Student: The target is a PLAT domain-containing protein from flowering plants (Mesangiospermae), with this sequence: MTNRLFCTLTFLALYLSVAQGLFKSMQEKCVYTLYVKTGTFLTIGTNAKIGVTLTNAKGKSVRVPDLRKWGIMEHGHSYFQRGNLDVFSSRAPCVAFPLCQLNLTVSGGTLLNSWYCEYVDVTSTDPHKNCSKTIFDVKQWLVAGHLSASVDKCNRKVHSPRNGTPVAGNGVLREGGSAASESQ

The starting design is a 66-residue minibinder: DLEEGRKLLPIYLEGSTDPNFERRFNAAERDYRAARSSGEREAVFARAEGIVEEAKRDYERRLAAQ

Predicted starting complex, target first:
Amino acid sequence: MTNRLFCTLTFLALYLSVAQGLFKSMQEKCVYTLYVKTGTFLTIGTNAKIGVTLTNAKGKSVRVPDLRKWGIMEHGHSYFQRGNLDVFSSRAPCVAFPLCQLNLTVSGGTLLNSWYCEYVDVTSTDPHKNCSKTIFDVKQWLVAGHLSASVDKCNRKVHSPRNGTPVAGNGVLREGGSAASESQ
Amino acid sequence: DLEEGRKLLPIYLEGSTDPNFERRFNAAERDYRAARSSGEREAVFARAEGIVEEAKRDYERRLAAQ
């Protein structure tokens, strides 16, 4: 092999590395901030790996396999302990707002993996000053045999009322008359 | 409140025929609502935690017997 072939291979490798870096830098980034509340009943906390997936109505997701890596609490803070309100924030590729579906996972850790998540409050901010906030009331245990929890707040059913079915059908709920339009 | 415990108890009672855990937890819920001081509520809360911990140990024994 001549020095000329080595030089060409090194230039090609450098070019590919620079191109990959430029491509990554062109991806639009958003800021995602999560407030996570841990319960107090029998919860001594967990050292298990907590994963979060946030998904929009079109099925596009922000995936956080190890949420502690986004932790911004004081150095040495123990995350997901009894009664904690923990804060996580990072930049990641943008996904169209709102993120309306949450999935929590627990993996690894010590005996039982007992964790009660009360809520996850998510704020998303893009570089164009748009933002979205969604509060997921989780209120679920993640324990042995139940290692994931989901909350779906997406409104995927767009309904255009053709017959003018009263929205009072919901408020009507004190009157049976609104339900008559459903009957026949 | 005791909502966290109320949600945990049925997980540990899966496959159990013992009605006493549910009855004792119902009693703890009533006592919690009736408590007049933070000290009384803390005592009832601790009792409710004990009930669920017993149910957990019972669940673990039943799994070990399989």

Where do they meet?

Tutor: The complexes are models, so every structure and binding outcome here is predicted rather than measured. The site spans target loops bearing F41, L42, L111, L112 and V143, and strands bearing Y116, K139 and W141.

On binder helix 1, E4 lies against target G39, F41 and Y116 and hydrogen-bonds to the backbone of T40 and F41, while its own backbone bonds to W141. Binder K7 meets target K139, and binder L8 rests on W141. On helix 3, binder F45, A48, E49 and V52 gather around target F41.

Student: What does E53K do?

Tutor: Predicted affinity is essentially unchanged, so the starting design remains the incumbent. Either side chain on helix 3 only grazes target L42, which may be why reversing the charge matters little.

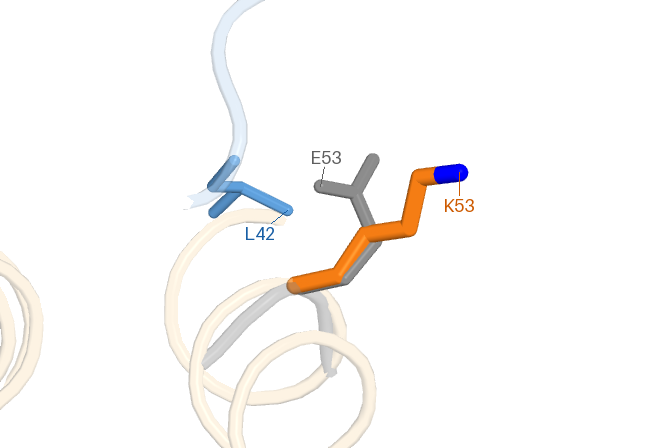
E53K beside target L42, with the old side chain gray, the new one orange and the target blue. In every panel, a dashed line is a polar contact in that particular model; the text counts only contacts that most of the models share.

Student: And L2Y+E3R+L8Y?

Tutor: Predicted affinity decreases sharply. In the incumbent, loop residue L2 brushes target F41, E3 has no lasting contact, and L8 sits against target W141. The mutant cannot be placed reliably. A bulkier tyrosine might fit poorly beside W141, but that replacement is not isolated.

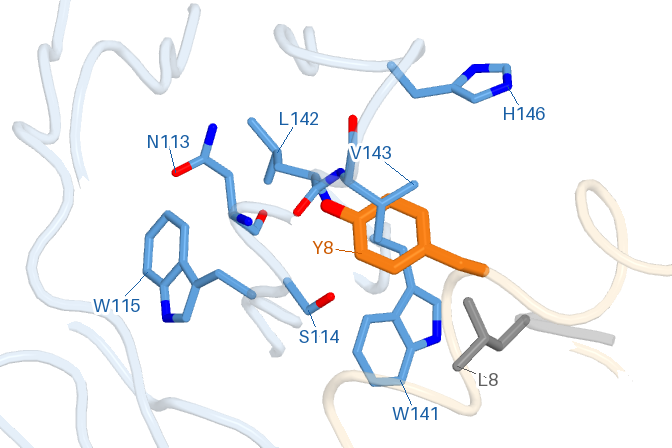
L8Y laid onto the incumbent's pose, near target S114, W141 and V143.

Student: How does F45K fare?

Tutor: The predicted effect is strongly negative. Binder F45 lies against target F41, and with lysine no dependable binding arrangement emerges. This design seems to rely on the contact between the two aromatic rings.

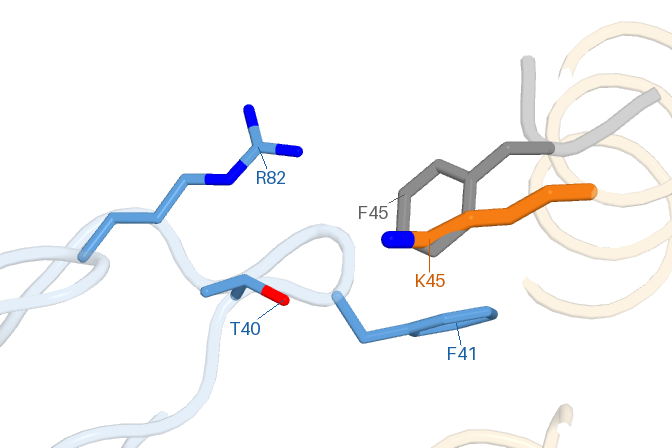
F45K with target T40, F41 and R82.

Student: What about E4M+I11M+K56V?

Tutor: This mutant is expected to reduce affinity greatly, and its placement is uncertain. Methionine cannot supply glutamate's side-chain hydrogen bonds to the target backbone at T40 and F41, a plausible cause. However, binder I11, against target V143 and H146, changes too, as does binder K56, at the edge of target L112.

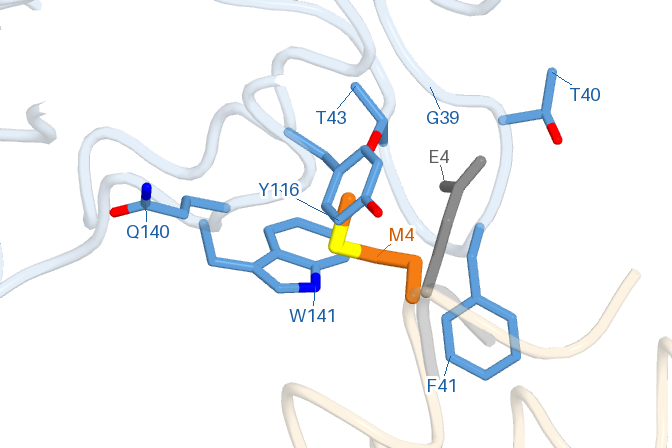
E4M laid onto the incumbent's pose, among target T40, F41, Y116 and W141.

Student: What happens with K56Q?

Tutor: Predicted affinity increases, and this mutant becomes the incumbent. Neutral glutamine only skims target L112, as lysine does, so the local contact does not explain the gain. Elsewhere, binder E53 now settles against target L42 and binder Y59 hydrogen-bonds to the backbone of target A144, suggesting that helix 3 sits better.

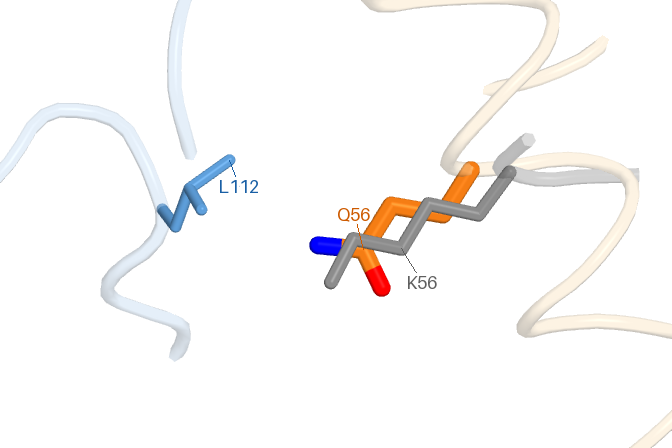
K56Q beside target L112.

Student: And E49V?

Tutor: It is predicted to impair binding severely. Binder E49 touches target F41 and L42, hydrogen-bonds to the L42 backbone and forms a salt bridge with target R82. Valine, short and nonpolar, keeps only the F41 contact. Target L42 also gains binder L8 as a partner but loses binder E53. The missing polar interactions are the likely cost.

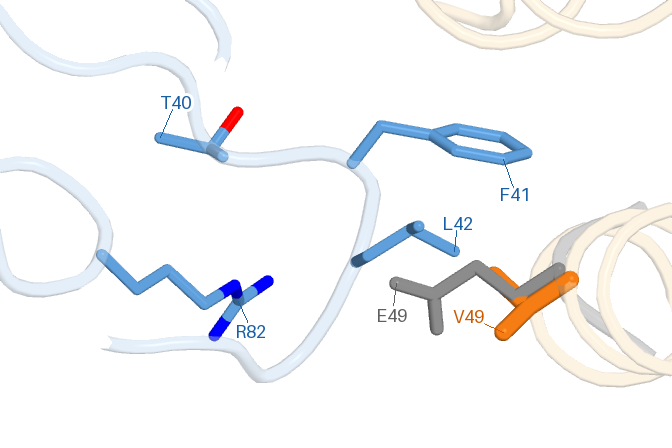
E49V with target F41, L42 and R82.

Student: What is the effect of E4Q+L8K+F25N?

Tutor: Predicted affinity decreases steeply, and no trustworthy pose remains. The replacements alter E4's hydrogen-bonding group, put a charge where L8 meets target W141, and remove a helix 2 ring that brushes target F41. Any of them could contribute.

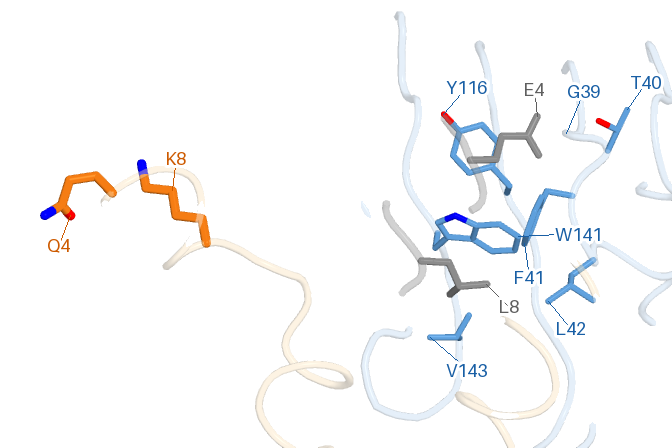
E4Q+L8K laid onto the incumbent's pose, near target T40, F41 and W141.

Student: How about E4Q+L8M+E60A?

Tutor: The predicted effect is negative, so the incumbent stays. Binder Q4 keeps E4's contacts and trades a nearby like charge for a hydrogen bond with target E118. Binder M8 reaches target F41 and L42 as well as W141, while position 60 swaps a faint touch on target L112 for one on L111. Binder I11 also gains target W141, and binder Q56 engages L112. These added contacts do not explain the decline.

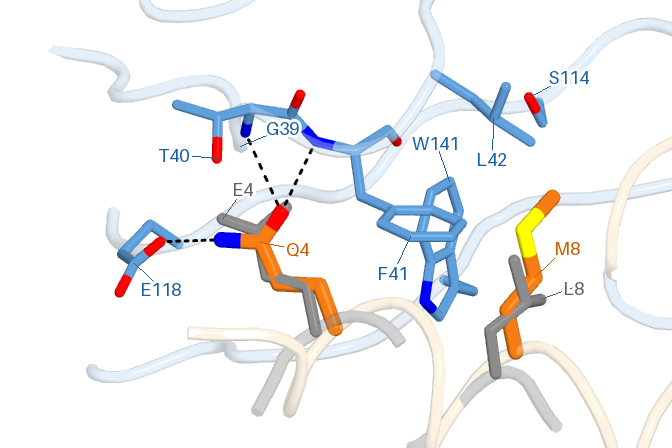
E4Q+L8M with target F41, L42, E118 and W141.

Student: What does E14Q+F45K+E60V do?

Tutor: It is predicted to improve binding, and all three replacements carry forward. Loop position 14 gives up a marginal contact with target H146. Binder K45 keeps contact with target F41 and adds hydrogen bonds to T40 and its backbone, despite the positive charge of target R82 nearby. Where E60 only grazes target L112, V60 nestles against both L111 and L112, a natural setting for a nonpolar side chain. Binder Q56 also rests on L112 and bonds to its backbone.

F45K alone is strongly unfavorable in the starting design, so its effect appears to depend on context. Perhaps a better hold on the leucines makes the ring dispensable, but no single replacement can take the credit.

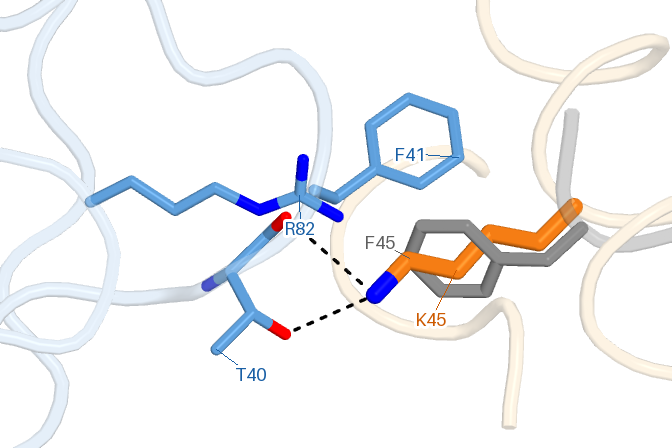
F45K with target T40, F41 and R82.

Student: And E53K+Q56K?

Tutor: This pair is expected to enhance affinity, giving a new incumbent. Binder K53 lies against target L42, as E53 does, and K56 preserves Q56's packing and backbone hydrogen bond at target L112. Binder K45 loses its bond to the target T40 backbone. The contacts leave the gain unexplained. Since E53K is neutral in the starting design and Q56K undoes a favorable replacement, context again seems to matter.

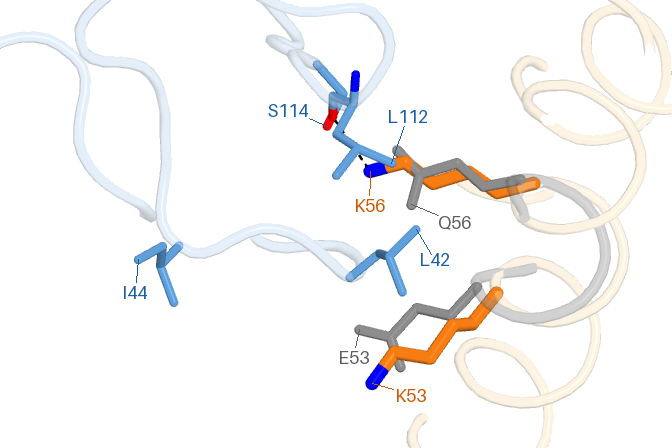
E53K+Q56K near target L42, I44, L112 and S114.

Student: How does E4P fare?

Tutor: Predicted affinity decreases greatly, with no reliable placement on the target. Proline lacks both the carboxylate that suits the target backbone at T40 and F41 and the amide hydrogen of other residues. It may also distort helix 1 where its backbone bonds to target W141.

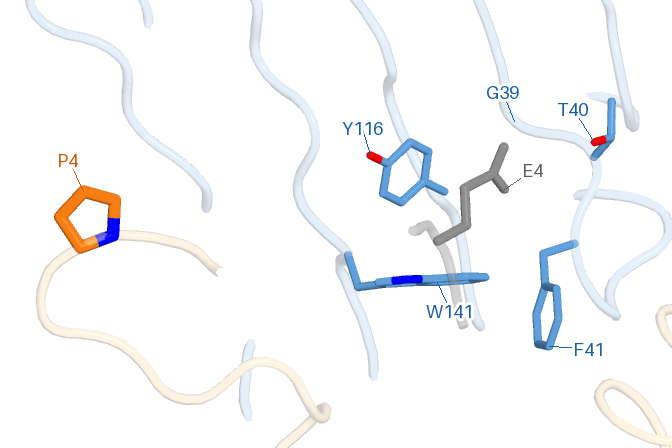
E4P laid onto the incumbent's pose, among target T40, F41, Y116 and W141.

Student: What about V60T?

Tutor: The predicted effect is strongly negative. Both side chains lie against target L111 and L112, so no lost contact accounts for it. Threonine has nearly valine's shape with a hydroxyl in place of a methyl, and burying that polar group against leucines is probably costly.

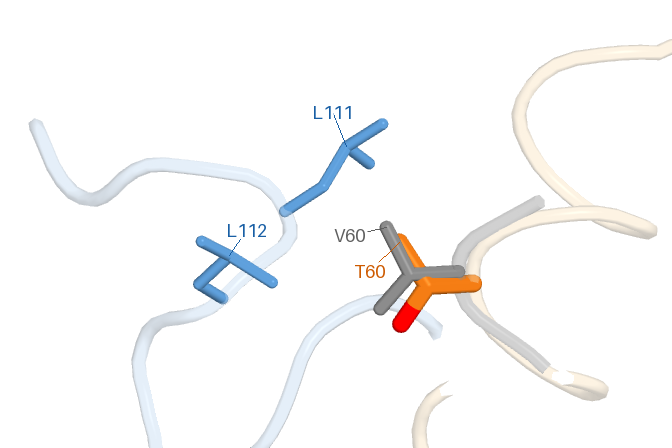
V60T beside target L111 and L112.

Student: And E49D?

Tutor: It is expected to reduce affinity drastically. Binder E49 lies along target F41 and L42 and bonds to the L42 backbone, whereas the mutant finds no convincing pose. Aspartate keeps the charge but is one carbon shorter. Together with E49V, this suggests that the position needs both reach and a polar tip.

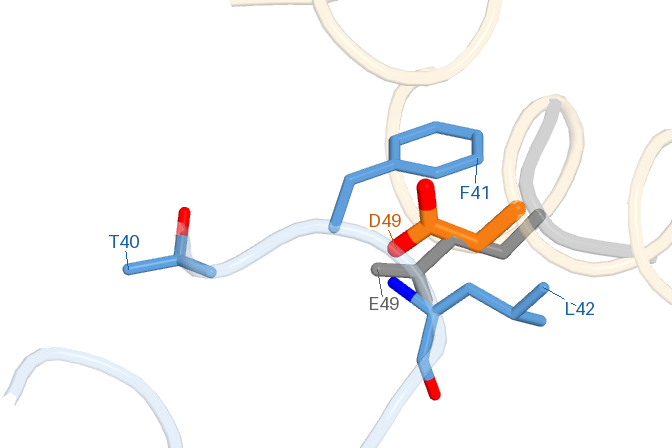
E49D laid onto the incumbent's pose, near target T40, F41 and L42.

Student: What happens with L8E+E49D?

Tutor: The pair is predicted to impair binding heavily, and the pose is again uncertain. A carboxylate seems a poor substitute for leucine against target W141, but E49D already causes a large loss alone, so L8E's share is unknown.

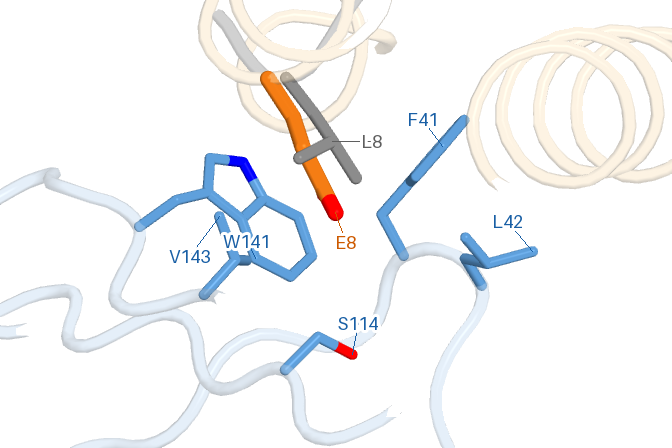
L8E laid onto the incumbent's pose, near target F41, L42 and W141.

Student: What is the effect of K45E?

Tutor: Predicted affinity decreases sharply. Binder K45 hydrogen-bonds to target T40 and leans on F41, while glutamate holds no stable contact. Binder L63 also loses target A144, hinting that the disturbance extends along helix 3. Phenylalanine and lysine can each cover F41, which glutamate apparently fails to do here.

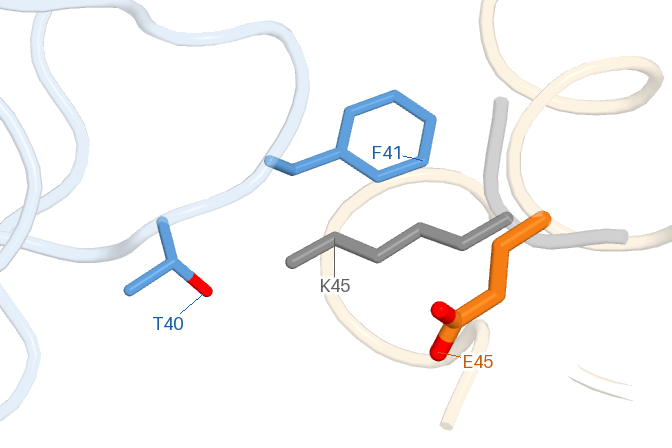
K45E beside target T40 and F41.

Student: Which design is best overall?

Tutor: The incumbent carrying E14Q+F45K+E53K+E60V, with position 56 back at lysine. Its modeled interface is confident, and its predicted affinity is far above the starting design's. Its sequence is: DLEEGRKLLPIYLQGSTDPNFERRFNAAERDYRAARSSGEREAVKARAEGIVKEAKRDYVRRLAAQ

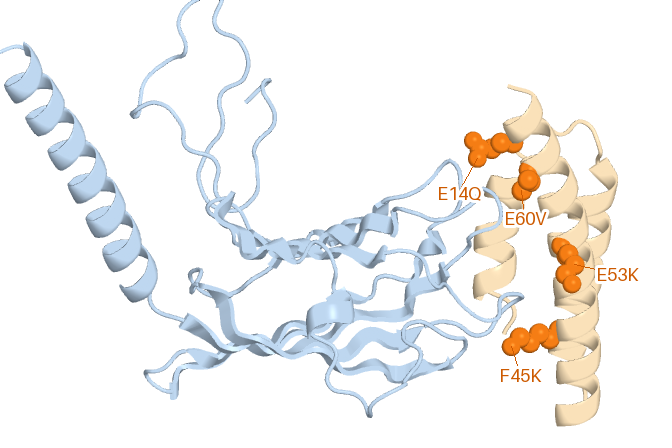
The final complex, with the target pale blue, the binder pale orange and side chains that differ from the start as orange spheres.

Student: So what does this target want from a binder?

Tutor: The predictions favor covering its nonpolar loop residues while hydrogen-bonding to the backbone beside them. Around target T40, F41 and L42, that means glutamates at binder positions 4 and 49, supported by nonpolar A48 and V52 and the long chain of K53. Position 45 needs to reach target F41, with phenylalanine or, in the later background, lysine. Binder L8 covers target W141, though its alternatives appear only in combinations.

At target L111 and L112, the predictions favor nonpolar valine at binder position 60, with K56 bonding to the loop backbone. Binder K7 on target K139, Y12 on target V143, and Y59 and L63 on target A144 complete the interface.

They disfavor proline at binder position 4, shorter side chains at 49, glutamate at 45 and a hydroxyl at 60. Even a conservative replacement can be costly at this site, and extra contacts alone do not guarantee higher predicted affinity.